The target was the competence/damage-inducible CinA C-terminal domain protein from Pseudomonadota: MTPDTSDTALRGLAERLGEAARINHHMLVTAESCTGGWIAKTLTDIAGSSAWFGCGIVAYSYEAKQSLLSVRPQTLEQYGAVSRETVIEMVSGALANTGATIAVAVTGIAGPGGGTDDKPVGTVWIAWKRRGGYPMAEVFHFDGDREAVRRKTVAAALHAMQSLTG

The starting design was a 77-residue minibinder: QPVDDEGLRRYLRSTVERPRANPKMSPDQQLDFLIGWFAPVARDMREHKDAIIAILRELLAGFDPERLDAFFAAAAQ

Predicted structure:
């Protein structure tokens, strides 16, 4: 079944994640590129979210990924912004540079342009990490237009953080 | 979620394999990336640092021993 990424569905995911984070005493941080802050917006739509969400970082340029998330220049040079290597450094930097206990990072190609043969439009890397744990990362190949790719990324990022709240 | 030795070993092994599979990287470049990825992990996972060091000594065998010694000394702090 195709995942539901309506505003109502995204809100429901954020409510479930926020409840789990509050109960388990987690503070969340997001590091976003292609989603432009949509993950953070979805989380902060929930009243009382300041109890479990502390910071959203939008690092849209190479420079911002380096200065705000401590992504290394050689990683961007060697692997590009849309890569496992970059998204792992993004998620690790988000935790290291804030007081959060769970981080998610996303970087991808929402389109309509920007794709290549190796990384077509819809390619999105997502990383997630708990403080004191090792990072996880996965690549997704989402279908649809720019909005659909971004919505699917938000949903996947919320699910990824949920998996760490146990 | 608890960190177990098998999950940690799988993460470290799979991460070491990525730059080693890249034909465009020299051994020194491979080690540069690996040190950069693992140093923050070791710092954050302080309760598991002995396990991380032990596993990485096995996985990184063959890289420049002087650079490995420096990395492991720093990670052990």
């Amino acid at each position: 079944m195709t995942p539901d990424t309506s505003d109502t569905a995204l809100r429901g995911l954020a409510e479930r994640l926020g409840e789990a984070a509050r109960i388990n005493h987690h503070m969340l941080v997001t590091a976003e590129s292609c989603t432009g802050g949509w993950i953070a917006k979805t989380l902060t739509d929930i009243a009382g979210s300041s109890a479990w969400f502390g910071c959203g970082i939008v690092a849209y340029s190479y420079e911002a990924k380096q200065s705000l998330l401590s992504v290394r220049p050689q990683t961007l040079e060697q692997y590009g912004a849309v890569s496992r290597e970059t998204v792992i450094e993004m998620v690790s930097g988000a935790l290291a540079n804030t007081g959060a206990t769970i981080a998610v990072a996303v970087t991808g190609i929402a389109g309509p342009g920007g794709g290549t043969d190796d990384k077509p439009v819809g390619t999105v890397w997502i990383a997630w990490k708990r403080r004191g744990g090792y990072p996880m990362a996965e690549v997704f190949h989402f279908d649809g237009d720019r909005e659909a790719v971004r919505r699917k990324t938000v949903a996947a990022a919320l699910h990824a953080m949920q998996s760490l709240t146990g | 979620q608890p960190v177990d030795d098998e999950g940690l070993r799988r993460y470290l092994r799979s991460t070491v394999e990525r730059p080693r599979a890249n034909p465009k990287m020299s051994p020194d470049q491979q080690l540069d990336f690996l040190i950069g990825w693992f140093a923050p992990v070791a710092r954050d996972m302080r309760e598991h640092k002995d396990a991380i060091i032990a596993i990485l000594r096995e996985l990184l065998a063959g890289f420049d021993p002087e650079r490995l010694d420096a990395f492991f000394a720093a990670a052990a702090q």

The target's site combined a helical surface, including Gln78, Tyr79, Arg84, Glu85 and Glu89, with loops bearing Arg72 and Tyr134. The binder's first helix lay against Arg84 and Tyr134, and its connecting loop against Gln78 and Tyr79. Its second helix reached from Arg72 across Glu89 to Lys129. All structures and binding effects described here were computed, and none was measured. Each variant was built on, and compared with, the best design so far, called the template.

Here S14E raised predicted binding. Ser14, in the binder's first helix, had only grazed the target's Arg84. The longer, negatively charged glutamate formed a salt bridge with it, and the binder's Thr15 gained a hydrogen bond to the same arginine. Pairing that positive charge probably explained the gain, and the variant became the template.

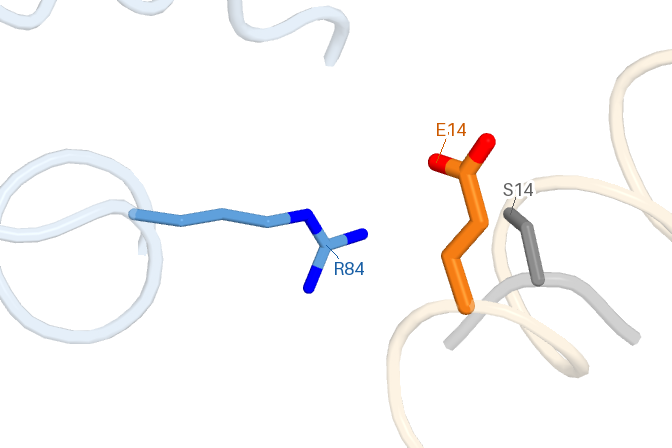
S14E beside the target's Arg84, with the old side chain in gray, the new one in orange and target residues in blue. These views use one predicted model apiece and draw its polar contacts as dashes; only those that persist from model to model count as bonds in the text.

The complex with the P19A variant was predicted to be tighter than the template's. Proline and alanine alike made only marginal contact with the target's Tyr79, but the surroundings changed. The backbones of binder residues Tyr11 and Arg18 gained hydrogen bonds to the target's Arg84 and Tyr79, respectively, and the binder's Asn22 gained one to the backbone of Gln78. Arg18 lost its packing against Glu85. Removing proline's constraint may have let the first helix settle better. The edit was kept.

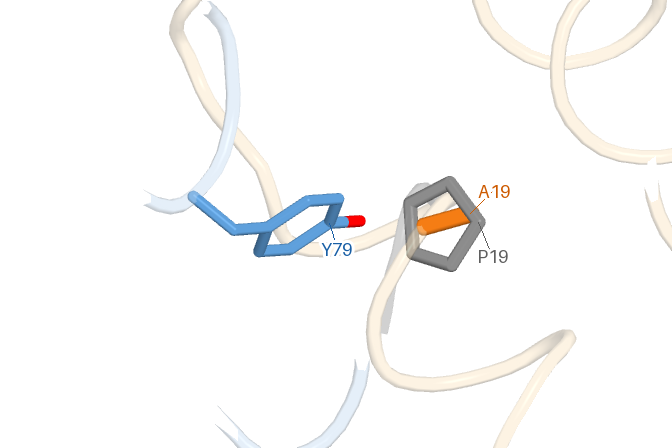
P19A near the target's Tyr79.

In terms of predicted binding, P40R+A42V was an improvement. Neither position, both in the binder's second helix, had held a steady target contact, and Val42 still had none. Arg40 hydrogen-bonded to the backbone of the target's Ser70 and lay against Arg72, despite their like charges. These contacts, relief from a helical proline or an internal effect of valine could each have contributed. Both edits entered the template.

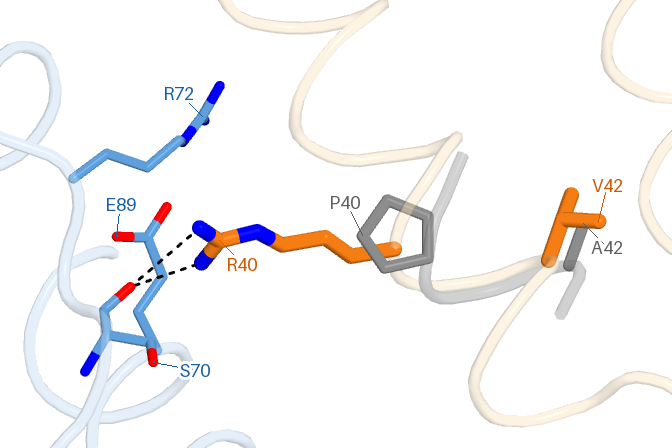
P40R+A42V with the target's Ser70, Arg72 and Glu89.

The L8W+R43P variant's computed affinity was far lower than the template's. The binder's Leu8 had rested against the target's Tyr134, and tryptophan reached Gly133 as well. Pro43 lost arginine's slight contact with the target's Ala96. Elsewhere, binder residues Val3, Asn22 and Trp37 lost contacts with Tyr134, Gln78 and Glu89, respectively. Proline could have distorted the second helix, or tryptophan crowded the target loop. The pair was discarded.

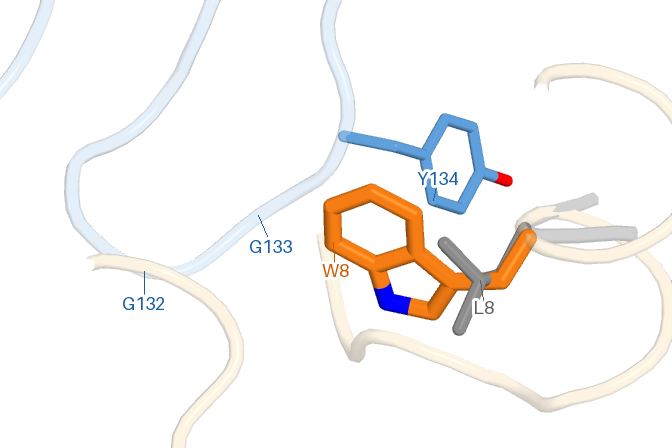
L8W beside the target's Gly132, Gly133 and Tyr134.

Y11F+G36E was predicted to make a far worse binder than the template. No reliable arrangement of the complex emerged, so new contacts could not be read. The binder's Tyr11 had packed against the target's Tyr134 and Pro135, while Gly36 had skimmed Arg72. One edit removed a hydroxyl and the other added bulk and charge, but their effects could not be separated. Neither was retained.

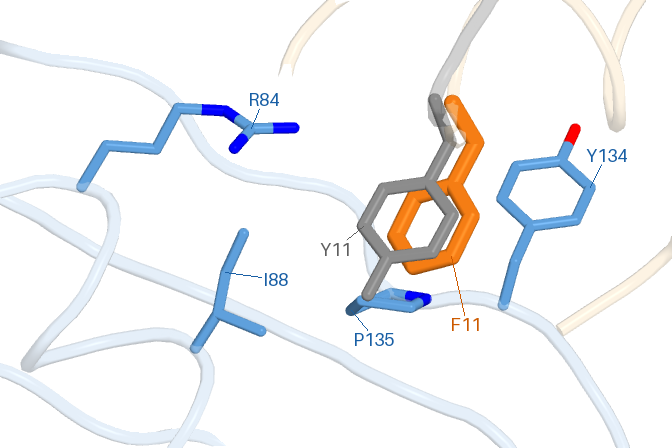
Y11F, laid onto the earlier design's pose, with the target's Arg84, Ile88, Tyr134 and Pro135.

Here L8W alone lowered predicted binding. Tryptophan again touched the target's Gly133 and Tyr134, and the binder's Val3 again lost Tyr134. The binder also lost Lys24's contact with Gln78 and Asp44's salt bridge with Lys129. The larger ring seemed to disturb more than it added, so leucine stayed. The milder setback suggested that R43P had deepened the earlier loss.

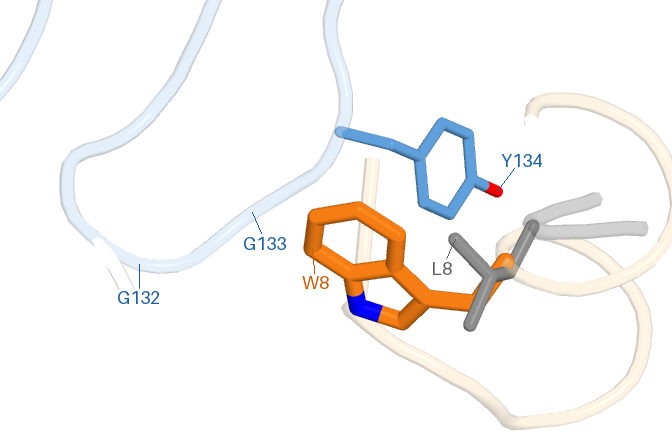
L8W against the target's Gly132, Gly133 and Tyr134.

The complex with the N22Y variant was predicted to be far weaker than the template's, and could not be modelled with confidence. Asn22, in the binder's connecting loop, had hydrogen-bonded to the backbone of the target's Gln78 and nestled against Tyr79. A bulky ring probably could not reproduce the fit of that compact amide. Asparagine was kept.

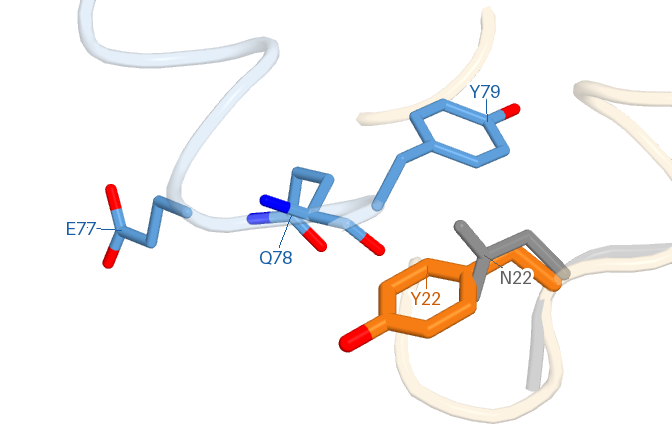
N22Y, laid onto the earlier design's pose, near the target's Glu77, Gln78 and Tyr79.

For predicted binding, N22Y+F33R was a large step backward, with no dependable placement of the binder. Its Phe33 had contacted the target's Arg72, Gln74, Thr75, Tyr79 and Glu85, and arginine would replace that broad aromatic face with a flexible, charged chain. Since N22Y had been so damaging alone, however, the cost of F33R remained unknown. The template stood.

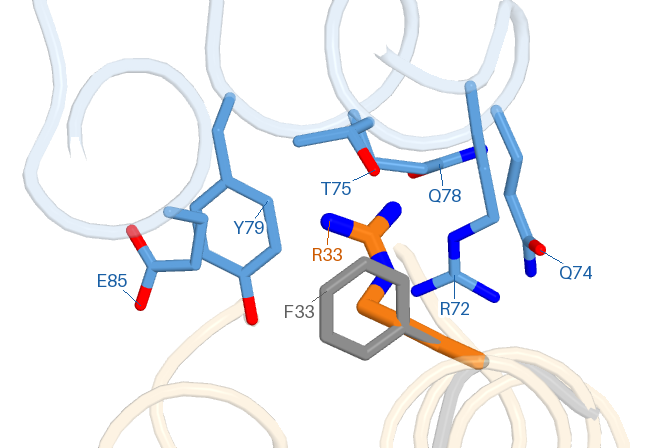
F33R, laid onto the earlier design's pose, among the target's Arg72, Gln74, Thr75, Gln78, Tyr79 and Glu85.

The E14L+G36E variant's computed affinity was about the same as the template's. The binder's Leu14 still lay against the target's Arg84 but could not form the salt bridge. Glu36, meanwhile, packed against the target's Arg72 and formed a salt bridge there, so one ion pair may have compensated for the other. This tolerance of Glu36 cast suspicion on Y11F in the earlier pair, without isolating it. Neither edit was adopted.

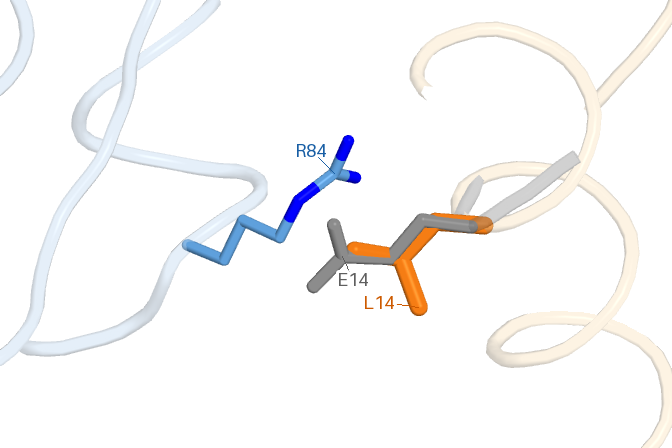
E14L beside the target's Arg84.

N22D+D32Y gave a far worse predicted binder than the template, and its position on the target was uncertain. Aspartate matched the binder's Asn22 in size but lacked the amide that could donate a hydrogen bond to the target's Gln78 backbone. Tyrosine added bulk where the binder's Asp32 had only brushed Arg72 and Gln74. Either edit might have been responsible, and both were dropped.

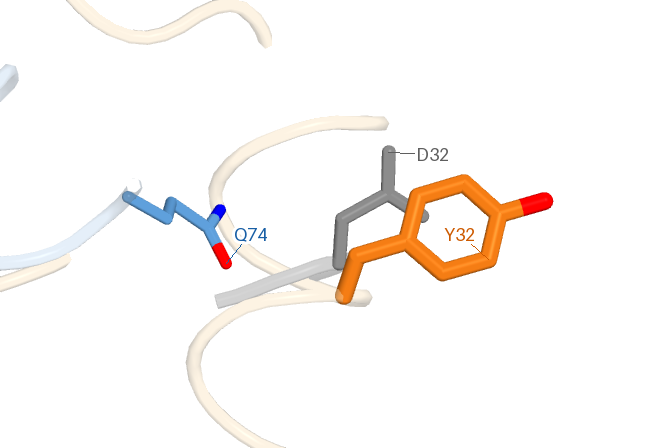
D32Y, laid onto the earlier design's pose, near the target's Gln74.

Here K24F sharply lowered predicted binding and left no trustworthy model of the complex. Lys24, in the binder's connecting loop, had leaned on the target's Gln78. That modest contact did not explain so large a loss, although a rigid, hydrophobic ring may have suited this polar edge poorly. Lysine remained.

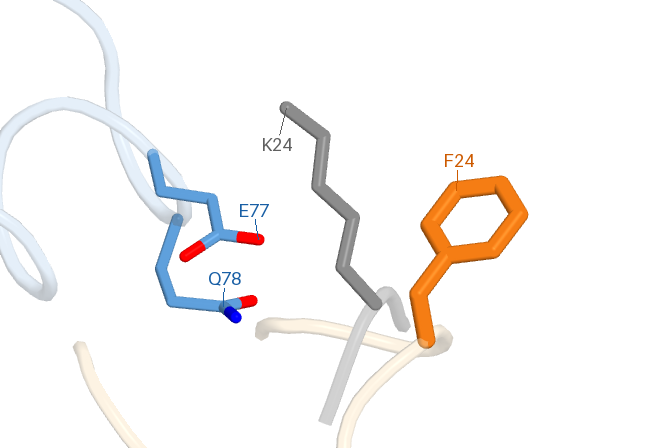
K24F, laid onto the earlier design's pose, near the target's Glu77 and Gln78.

The complex with the A19V variant was predicted to be about as tight as the template's. Valine, like alanine, scarcely reached the target's Tyr79. The binder's Asn22 gained a hydrogen bond to Tyr79 and its Arg40 a salt bridge with Glu89, while its Glu14 and Thr15 lost their hold on Arg84. These shifts apparently balanced, and alanine stayed.

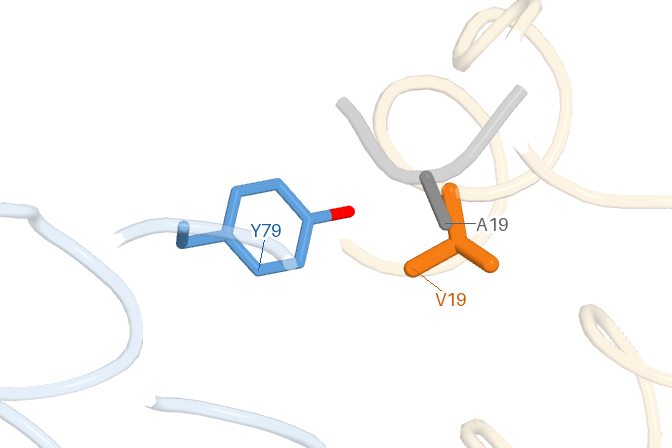
A19V near the target's Tyr79.

In predicted binding, G7V+M45S was a step backward. The binder's Met45 had covered the target's Gly133 and Tyr134, whereas the short serine reached only Tyr134. At binder position 7, valine exchanged a glancing contact with Tyr134 for one with Met136. The binder's Tyr11 gained the target's Ile88, and its Lys24 lost Gln78. Thinner coverage of the target loop was a plausible cause, though valine could have contributed. The pair was set aside.

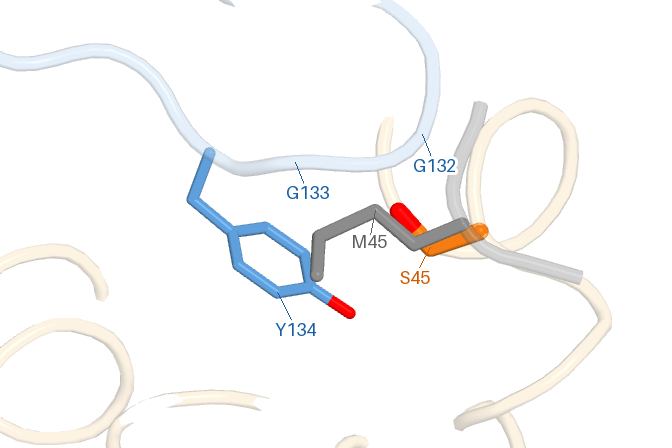
M45S beside the target's Gly132, Gly133 and Tyr134.

The W37F+R40M variant's computed affinity roughly equalled the template's. In the binder's second helix, Phe37 kept tryptophan's contacts with the target's Ile88 and Glu89 but lost Glu85. Met40 gave up arginine's hydrogen bond to Ser70 and its like-charge contact with Arg72, settling against Glu89 and Ser92 instead. New packing and reduced repulsion may have offset the losses. The template was unchanged.

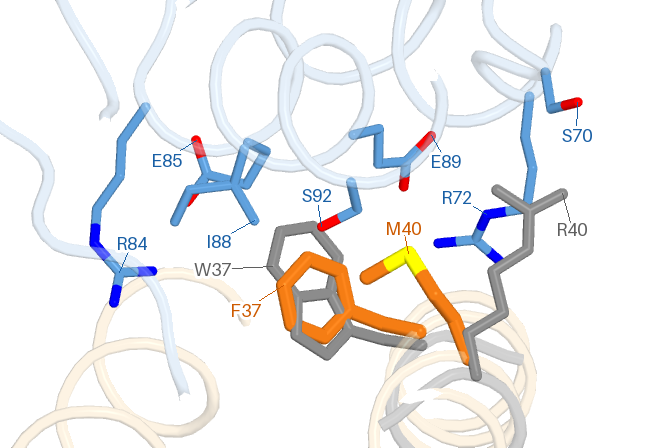
W37F+R40M with the target's Ser70, Arg72, Arg84, Glu85, Ile88, Glu89 and Ser92.

L8E+M45Q was predicted to make a worse binder than the template. Both new side chains still lay against the target's Tyr134. Glu8 also hydrogen-bonded to it, Gln45 bonded to the backbones of Gly132 and Gly133, and the binder's Val41 joined the packing on Tyr134. Yet the binder's Glu14 and Thr15 lost their contacts with Arg84. The added hydrogen bonds perhaps failed to repay that loss and the cost of stripping water from polar groups. Neither edit was carried forward.

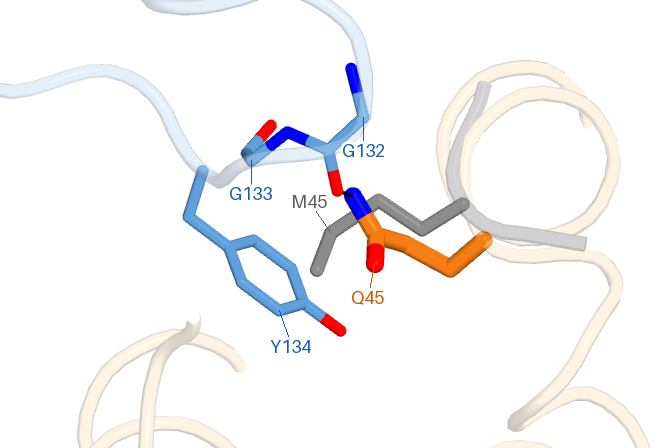
M45Q beside the target's Gly132, Gly133 and Tyr134.

The best design carried S14E+P19A+P40R+A42V. It had a confidently modelled interface and was predicted to bind far better than the starting design: QPVDDEGLRRYLRETVERARANPKMSPDQQLDFLIGWFARVVRDMREHKDAIIAILRELLAGFDPERLDAFFAAAAQ

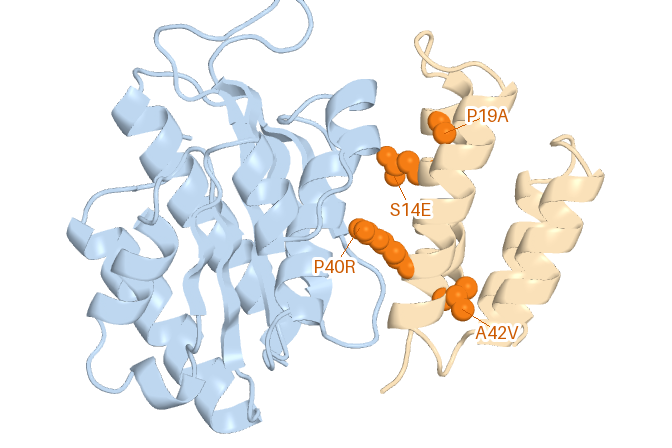
The whole final complex, with the target in pale blue, the binder in pale orange and side chains that differ from the start as orange spheres.

For this target, the predictions favored an acidic side chain at binder position 14, facing Arg84 with support from Thr15, and alanine or valine over proline at position 19. They favored a compact amide at 22 for the target's Gln78 backbone, and lysine over phenylalanine at 24. Around the target's Tyr134, the preferred arrangement was largely hydrophobic, made of the binder's Val3, Leu8, Tyr11 and Met45, although polar replacements were tried only in pairs.

On the binder's second helix, aromatic rings at 33 and 37 covered the target's helical surface, and Asp44 paired with Lys129, though none was tested alone. Position 40 accepted arginine or, alongside Phe37, methionine. The predictions argued against large rings at binder positions 8, 22 and 24 and, less directly, against proline at 43 and phenylalanine at 11. New local contacts did not ensure better predicted binding when established ones were lost elsewhere.